Swapping residues in a minibinder against the ribonuclease VapC

The target was the ribonuclease VapC from Pseudomonadota, possibly a single domain of it. All structures and effects on binding described here were computed, and none was measured.

Target sequence: MLRYMLDTNICIALLKGRAQKLQNRCNEEAAGLCISSITLYELQTGVEKSRMRVKSQALLHALLANLPVTGFDEAAAVHSGEIRGHLEKQGTPIGPCDTLIAGHARSTGLIIVTDNEKEFRRVDGLIVENWLRV

Starting design: KKKKKRNFAILSKINEFSEISNDDDTDEILSLIEKLLIKLDPKKVLKKLLKLILKKDDKTFKILAEIIFNILQAKDFDDEFFEMLEKAVKEKQ

Here is the predicted structure of the unmutated complex.
Amino acid sequence: MLRYMLDTNICIALLKGRAQKLQNRCNEEAAGLCISSITLYELQTGVEKSRMRVKSQALLHALLANLPVTGFDEAAAVHSGEIRGHLEKQGTPIGPCDTLIAGHARSTGLIIVTDNEKEFRRVDGLIVENWLRV
Amino acid sequence: KKKKKRNFAILSKINEFSEISNDDDTDEILSLIEKLLIKLDPKKVLKKLLKLILKKDDKTFKILAEIIFNILQAKDFDDEFFEMLEKAVKEKQ
């Protein structure tokens, strides 16, 4: 059963292969992990911009062999729109892709795993963990 | 009986290979690794990949064989693929 959605920055840390504590925690929780298709979009964008495209593509596919991708659907879109509208009215917006990922995690009842706690904690009804600390 | 096992260590192994390799065929090997991961003509791909890695020094061969093993396990490949890898490991010894 899925429990955790990793954000894009956490996936980048995994791809770099230098965050041993993060890697250990991901191995412990492996069956419960996923990413949004929005994160896949961001990671593939990074592959297309990379100076080492062949390596970057191989790393991404190796990551995906261990991380199921959850499709961004109508429920995710509704939650994301509500989050964006609320935060913009408050004058405290977060990044556009972070808004979509937050809405996706909230719509599926998943805990978001990120190193960007301050931004994601602005989202009501979202449980946030940071696996790069402690 | 083998258990499907997710192992994020494969990412570290791919980075390690890329950092130590300075051969002309590094991108070819990485491309074959990708093709194996997406199961694009996997028997032909694995044959070609094993041929290339058998020519490497023992350290590089060991890293690449471990990468291949992790792929076969993570993507739930049939036993014949594991047998192909095992034959290459025995041939290297």

The 93-residue binder lay against a largely helical face of the target, mainly through its first two helices. On helix 1, Phe8 sat among the target's Leu14, Gln23, Cys26, Asn27, Leu33, Leu63, Asn66 and Leu67, with the binder's Leu11 on an adjoining hydrophobic patch. The binder's Arg6, Asn7, Ser12 and Asn15 made hydrogen bonds nearby. Helix 2 ran along the target's Val54 to Ala62, and Lys75 of helix 4 reached the target's Ala65.

Each mutant was compared with the parent sequence, meaning the best design up to that point. Swaps always refer to binder positions.

1. The first mutant was R6E/L30P/I38P. Arg6, in the binder's opening loop, had hydrogen-bonded to the backbone of the target's Ala30 and leaned on Ala30 and Asn66. On helix 2, Leu30 had touched the target's Lys55, and Ile38 its His61. The result was a large predicted loss, with no reliable placement on the target. Proline lacks the amide hydrogen a helix needs, so these prolines may have disrupted helix 2, although the charge reversal could also have contributed.

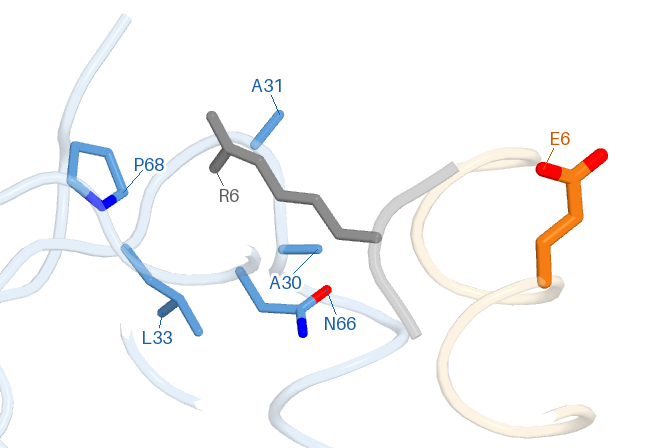
R6E, with the mutant laid onto the earlier pose near the target's Ala30, Asn66 and Pro68; in close-ups the old side chain is gray, the new one orange and target residues blue. Throughout, dashed lines are the polar contacts of just the one model drawn; the description keeps to bonds found in a majority of the models.

2. E34A shortened a helix 2 glutamate that had rested against the target's Gln57, Ala58 and His61 and hydrogen-bonded to His61. This swap was expected to enhance affinity, and the mutant became the parent sequence. Ala34 still touched Ala58, and its backbone hydrogen-bonded to His61. Alanine favors helices and avoids the cost of partly burying a charge, which may have outweighed the contacts given up.

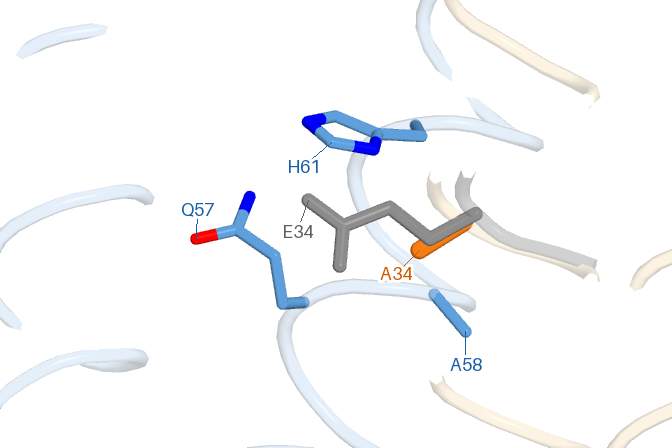
E34A beside the target's Gln57, Ala58 and His61.

3. In N15W/S18G/D27E, the binder's Asn15 had hydrogen-bonded to the target's Leu15 backbone and Lys55 while touching Leu59. Ser18 had met the target's Lys55, and Asp27 its Val54. Affinity was expected to fall sharply, and no dependable pose emerged. Tryptophan may have been too bulky for this polar spot, and glycine may have loosened helix 1, but the swaps could not be judged separately.

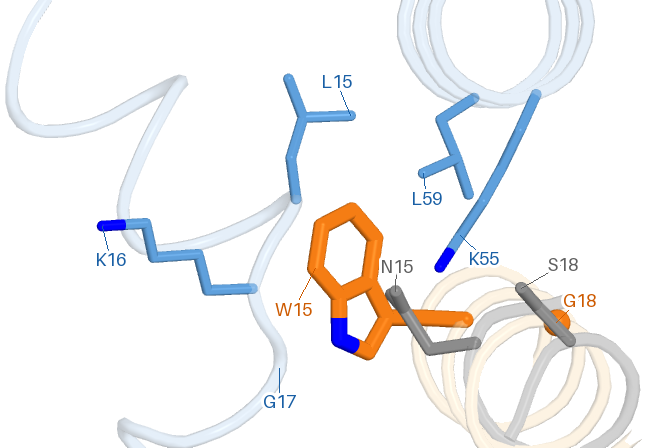
N15W and S18G near the target's Leu15, Lys16, Gly17, Lys55 and Leu59.

4. Next came I10V/A34L/L37F. Ile10 had lain against the target's Ala62, Ala34 against its Ala58 and His61, and Leu37 against its His61 and Ala62. A large predicted loss followed. Val10 only grazed the target's Ala62 and Asn66, Leu34 met Gln57 and His61, and Phe37 reached His61, Ala62 and Ala65. Elsewhere, the binder's Leu11 lost the target's Leu15, and Lys75 lost Ala65. The larger side chains on helix 2 may have propped the binder away from the surface.

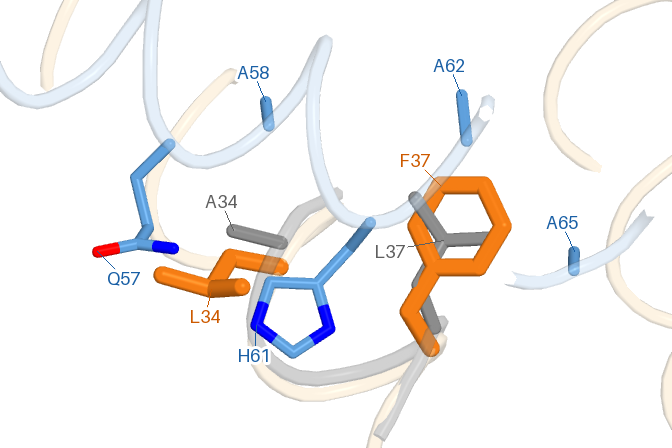
L37F and A34L along the target's Gln57, Ala58, His61, Ala62 and Ala65.

5. I10V/L37A trimmed both Ile10, which had touched the target's Ala62, and Leu37, which had touched its His61 and Ala62. The pair gave a predicted gain and was carried forward. Val10 made only glancing contact, and Ala37 kept His61. New contacts joined the binder's Leu30 to Ala58 and its Ala34 to His61, while Asn7 gained a hydrogen bond to the target's Asn27. Less bulk probably let helix 2 settle closer. Since I10V was shared with mutant 4, the contrast pointed to positions 34 and 37, though neither swap here was tried alone.

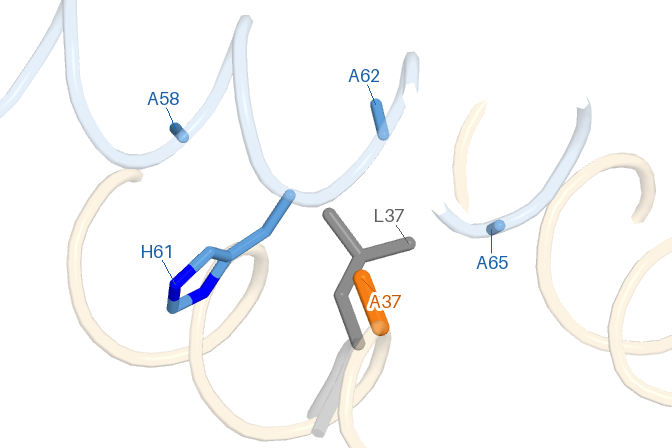
L37A facing the target's Ala58, His61, Ala62 and Ala65.

6. A9I/A34G changed Ala9, which had just brushed the target's Gln23, and Ala34, which had touched its Ala58 and His61 and made a backbone hydrogen bond to His61. Predicted affinity was essentially unchanged, so the parent sequence stayed. Ile9 remained marginal, and Gly34 kept only the hydrogen bond. The binder's Phe8 also stopped packing against the target's Asn27, and Leu30 against Ala58. The contacts did not explain why these losses cost so little.

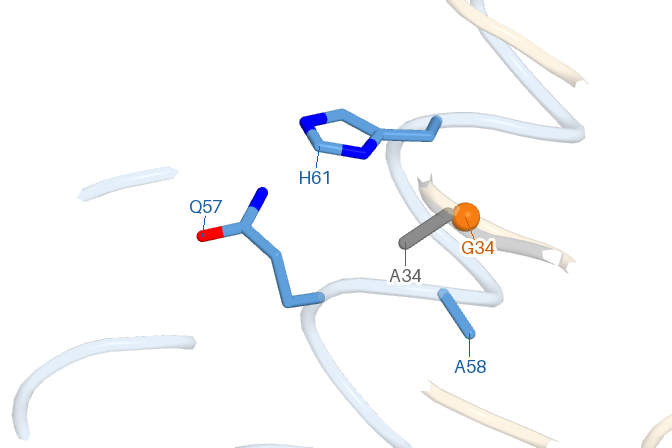
A34G next to the target's Gln57, Ala58 and His61.

7. A9L enlarged the same helix 1 alanine, at the fringe of the target's Gln23. There was no clear predicted gain or loss, and the swap was not kept. Leu9 also merely grazed Gln23, while the binder's Asn15 picked up a hydrogen bond to the target's Lys16 backbone. Position 9 seemed to offer a greasy side chain little to grip.

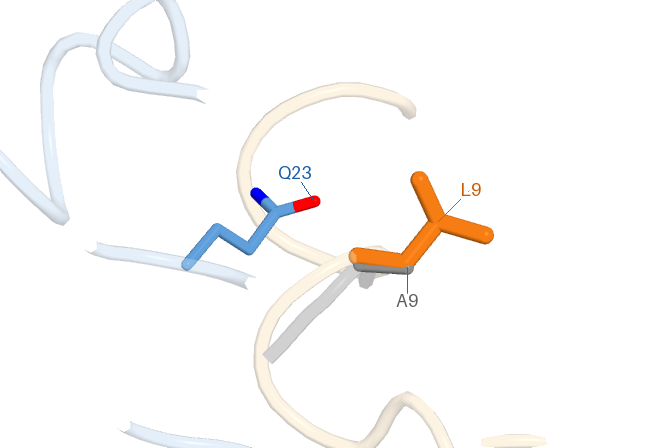
A9L near the target's Gln23.

8. I14L replaced a helix 1 isoleucine that had rested on the target's Leu59 with its isomer. Affinity was expected to stay about level, and Ile14 was retained. The new leucine covered Leu59 too, the binder's Val10 closed on the target's Ala62, and Asn15 bonded to the Lys16 backbone. Either branching pattern apparently suited this hydrophobic contact.

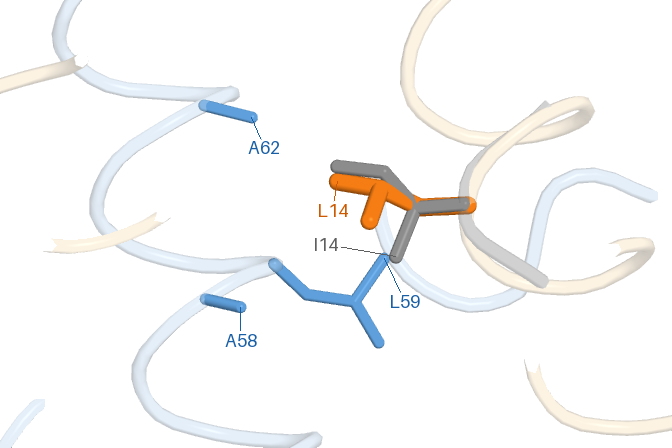
I14L against the target's Ala58, Leu59 and Ala62.

9. S12E put an acid in place of Ser12, which had hydrogen-bonded to the target's Gly17 backbone and Gln23. The predicted effect was negligible, leaving the parent sequence in place. Glu12 touched Gly17 but made neither bond, and the binder's Phe8 lost its backbone hydrogen bond to Gln23. Such bonds may be worth little where water can replace them.

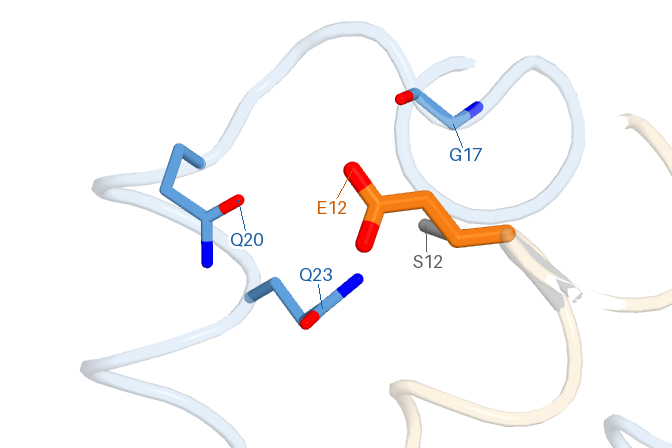
S12E beside the target's Gly17, Gln20 and Gln23.

10. N15H/E19K/L30Y spanned helices 1 and 2. Asn15 had engaged the target's Leu15 backbone, Lys55 and Leu59, Glu19 had formed a salt bridge with its Arg18, and Leu30 had lain on its Lys55 and Ala58. The combination was expected to reduce affinity greatly, and the binder could not be placed with confidence. Lysine facing Arg18 would turn attraction into repulsion, and tyrosine may have crowded helix 2, but this mutant alone could not assign blame.

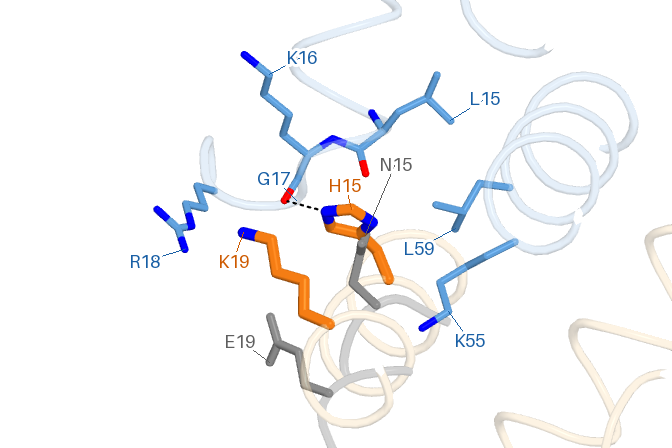
N15H and E19K near the target's Leu15, Lys16, Arg18, Lys55 and Leu59.

11. In N7Q/F8Y/L11H, Asn7 had hydrogen-bonded to the target's Asn27 and, through its backbone, Asn66. Phe8 had filled the pocket lined by the target's Leu14, Cys26, Leu33, Leu63 and Leu67, and Leu11 had covered its Leu14, Leu15, Leu59, Ala62 and Leu63. The predicted loss was large, and no convincing complex formed in the model. Burying a tyrosine hydroxyl or a histidine ring among nonpolar residues is costly, which was a plausible cause, though no swap was isolated.

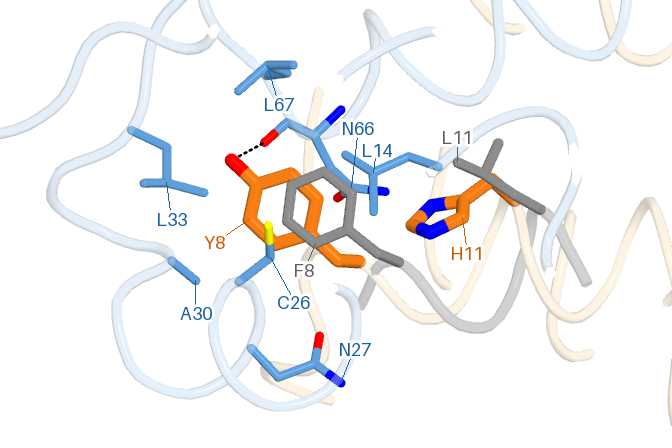
F8Y and L11H with the target's Leu14, Cys26, Asn27, Leu33, Asn66 and Leu67.

12. L11T put a smaller, polar residue in place of Leu11, on that patch of target leucines and Ala62. Predicted affinity hardly moved, and the leucine stayed. Thr11 still touched the target's Leu15, Leu59 and Leu63 and hydrogen-bonded to its Leu14 backbone. The binder's Phe8, Val10 and Asn15 gained contacts, while Asn7 and Phe8 lost hydrogen bonds to Asn27 and Gln23, respectively. Threonine probably coped because its methyl group offered nonpolar surface and its hydroxyl found a partner.

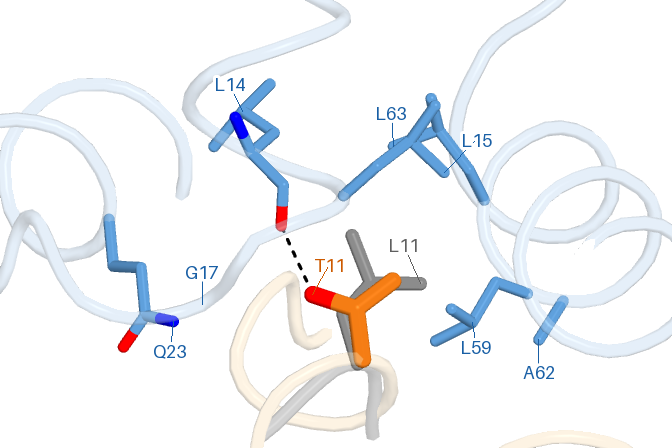
L11T among the target's Leu14, Leu15, Leu59, Ala62 and Leu63.

13. N15H was then made alone, replacing the asparagine that bonded to the target's Leu15 backbone and Lys55 and touched Leu59. It was neutral in the prediction and was not adopted. His15 preserved those interactions and added packing and a hydrogen bond at the target's Lys16, the latter to its backbone. Histidine can donate and accept hydrogen bonds much as asparagine does. The predicted loss in mutant 10 therefore more likely involved E19K or L30Y.

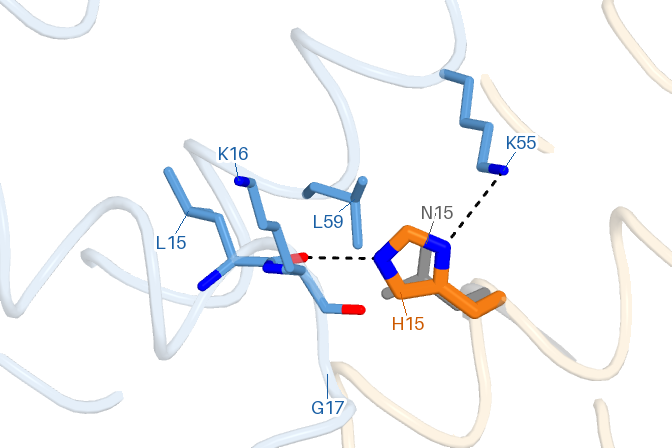
N15H with the target's Leu15, Lys16, Gly17, Lys55 and Leu59.

14. K2Y/I38Q/K87D altered Ile38, which had leaned on the target's His61, along with Lys2 in the opening loop and Lys87 in helix 5, neither in lasting contact with the target. This mutant was expected to enhance affinity and became the parent sequence. Gln38 still met His61, Tyr2 and Asp87 made no persistent contact, and Ala34 lost its backbone hydrogen bond to His61. The contacts did not account for the gain. Glutamine may have suited a partly exposed spot, or the reduced positive charge may have helped.

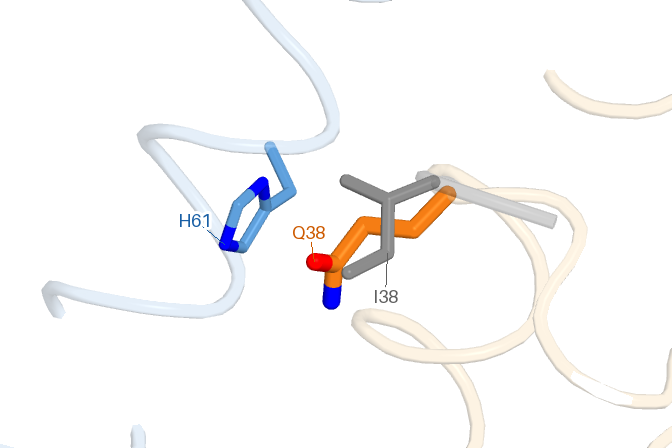
I38Q beside the target's His61.

15. N15H was tried on the new parent sequence, where Asn15 still engaged the target's Leu15 backbone, Lys55 and Leu59. No appreciable change in affinity was predicted, and asparagine remained. His15 again kept those contacts and added the target's Lys16. The repeat suggested that extra contacts need not bring a predicted gain.

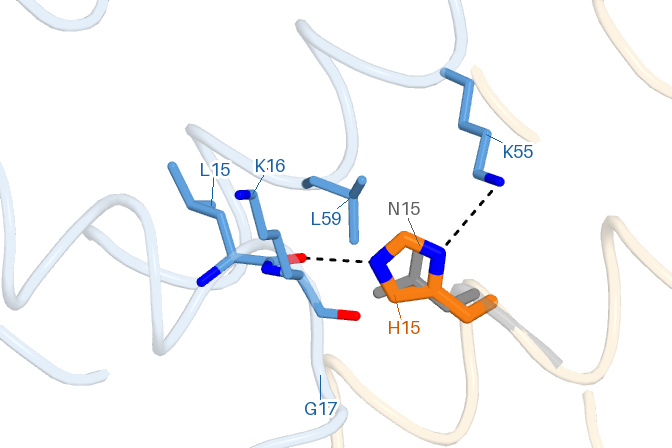
N15H near the target's Leu15, Lys16, Gly17, Lys55 and Leu59.

16. F8S/A34Q exchanged Phe8, seated in the target's pocket around Leu14, Leu33, Leu63 and Leu67, and Ala34, which lay on its Ala58 and His61. These swaps brought a large predicted loss, and the pose became uncertain. Serine would leave the hydrophobic pocket mostly empty, the likelier cause, although glutamine also restored bulk at position 34.

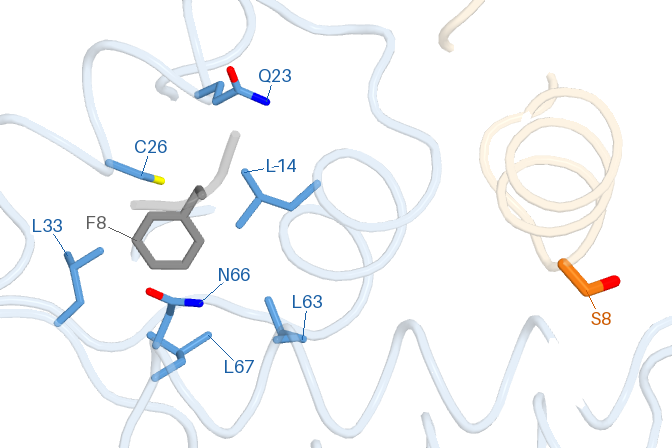
F8S, with the mutant laid onto the earlier pose, among the target's Leu14, Cys26, Leu33, Leu63 and Leu67.

17. S18A removed the hydroxyl from Ser18, a helix 1 residue resting against the target's Lys55. Predicted affinity held steady, as did the parent sequence. Ala18 made the same contact, suggesting that the hydroxyl had contributed little.

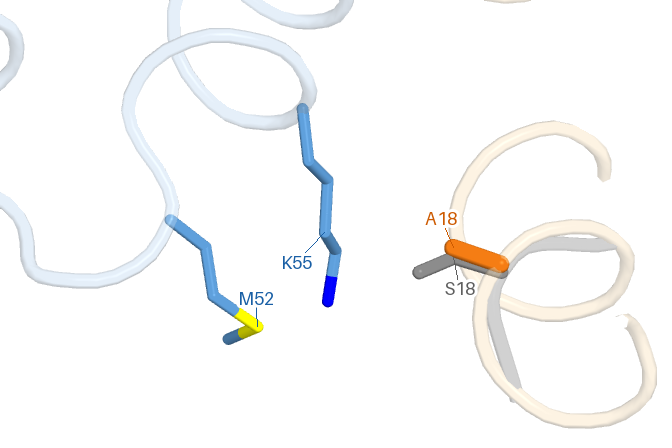
S18A near the target's Met52 and Lys55.

18. S12R/S18T replaced Ser12, hydrogen-bonded to the target's Gly17 backbone and Gln23, and Ser18, which touched its Lys55. Neither a gain nor a loss was predicted, and the swaps were dropped. Arg12 only skimmed the target's Gly17, Gln20 and Gln23. Thr18 touched and hydrogen-bonded to Lys55, and the binder's Leu30 reached the target's Val54. Both positions appeared tolerant, consistent with mutants 9 and 17.

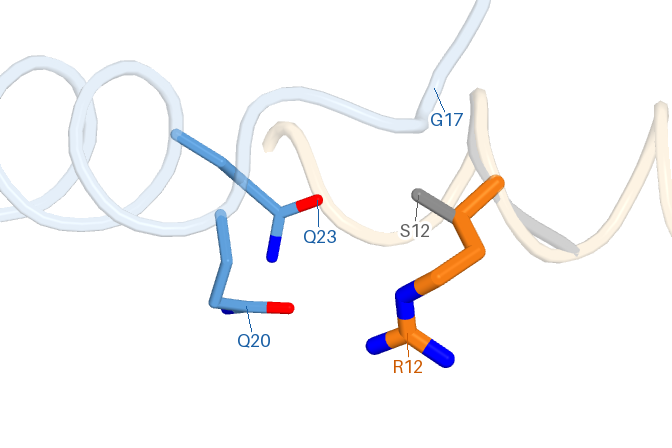
S12R beside the target's Gly17, Gln20 and Gln23.

The best design overall was mutant 14, which carried K2Y/I10V/E34A/L37A/I38Q/K87D relative to the start. It showed a large predicted gain over the starting design, with a confidently modelled interface.

Final design: KYKKKRNFAVLSKINEFSEISNDDDTDEILSLIAKLAQKLDPKKVLKKLLKLILKKDDKTFKILAEIIFNILQAKDFDDEFFEMLEDAVKEKQ

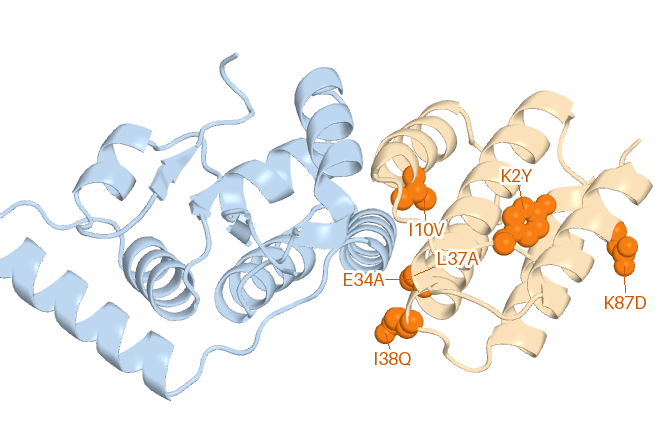
The whole final complex, with the target pale blue, the binder pale orange and side chains that differ from the start as orange spheres.

Against this target, the predictions favored a hydrophobic anchor on helix 1: Phe8 in the pocket formed by the target's Leu14, Cys26, Leu33, Leu63 and Leu67. Both mutants that changed it had large predicted losses, though each carried other swaps. Beside it, binder position 11 accepted leucine or threonine, position 14 isoleucine or leucine, and position 15 a hydrogen-bonding asparagine or histidine. Arg6 and Asn7 supplied further hydrogen bonds but were never changed alone. Positions 9, 12 and 18 were tolerant and yielded no predicted gain.

On helix 2, the predictions favored small side chains facing the target's Ala58, His61 and Ala62. Alanine at 34 had the most direct support, while Ala37 and Gln38 arrived with other swaps. On the evidence of combined mutants, the things to avoid were proline or added bulk along this face of helix 2, tryptophan at 15, a positive charge at 19 opposite the target's Arg18, and a small or polar replacement for Phe8.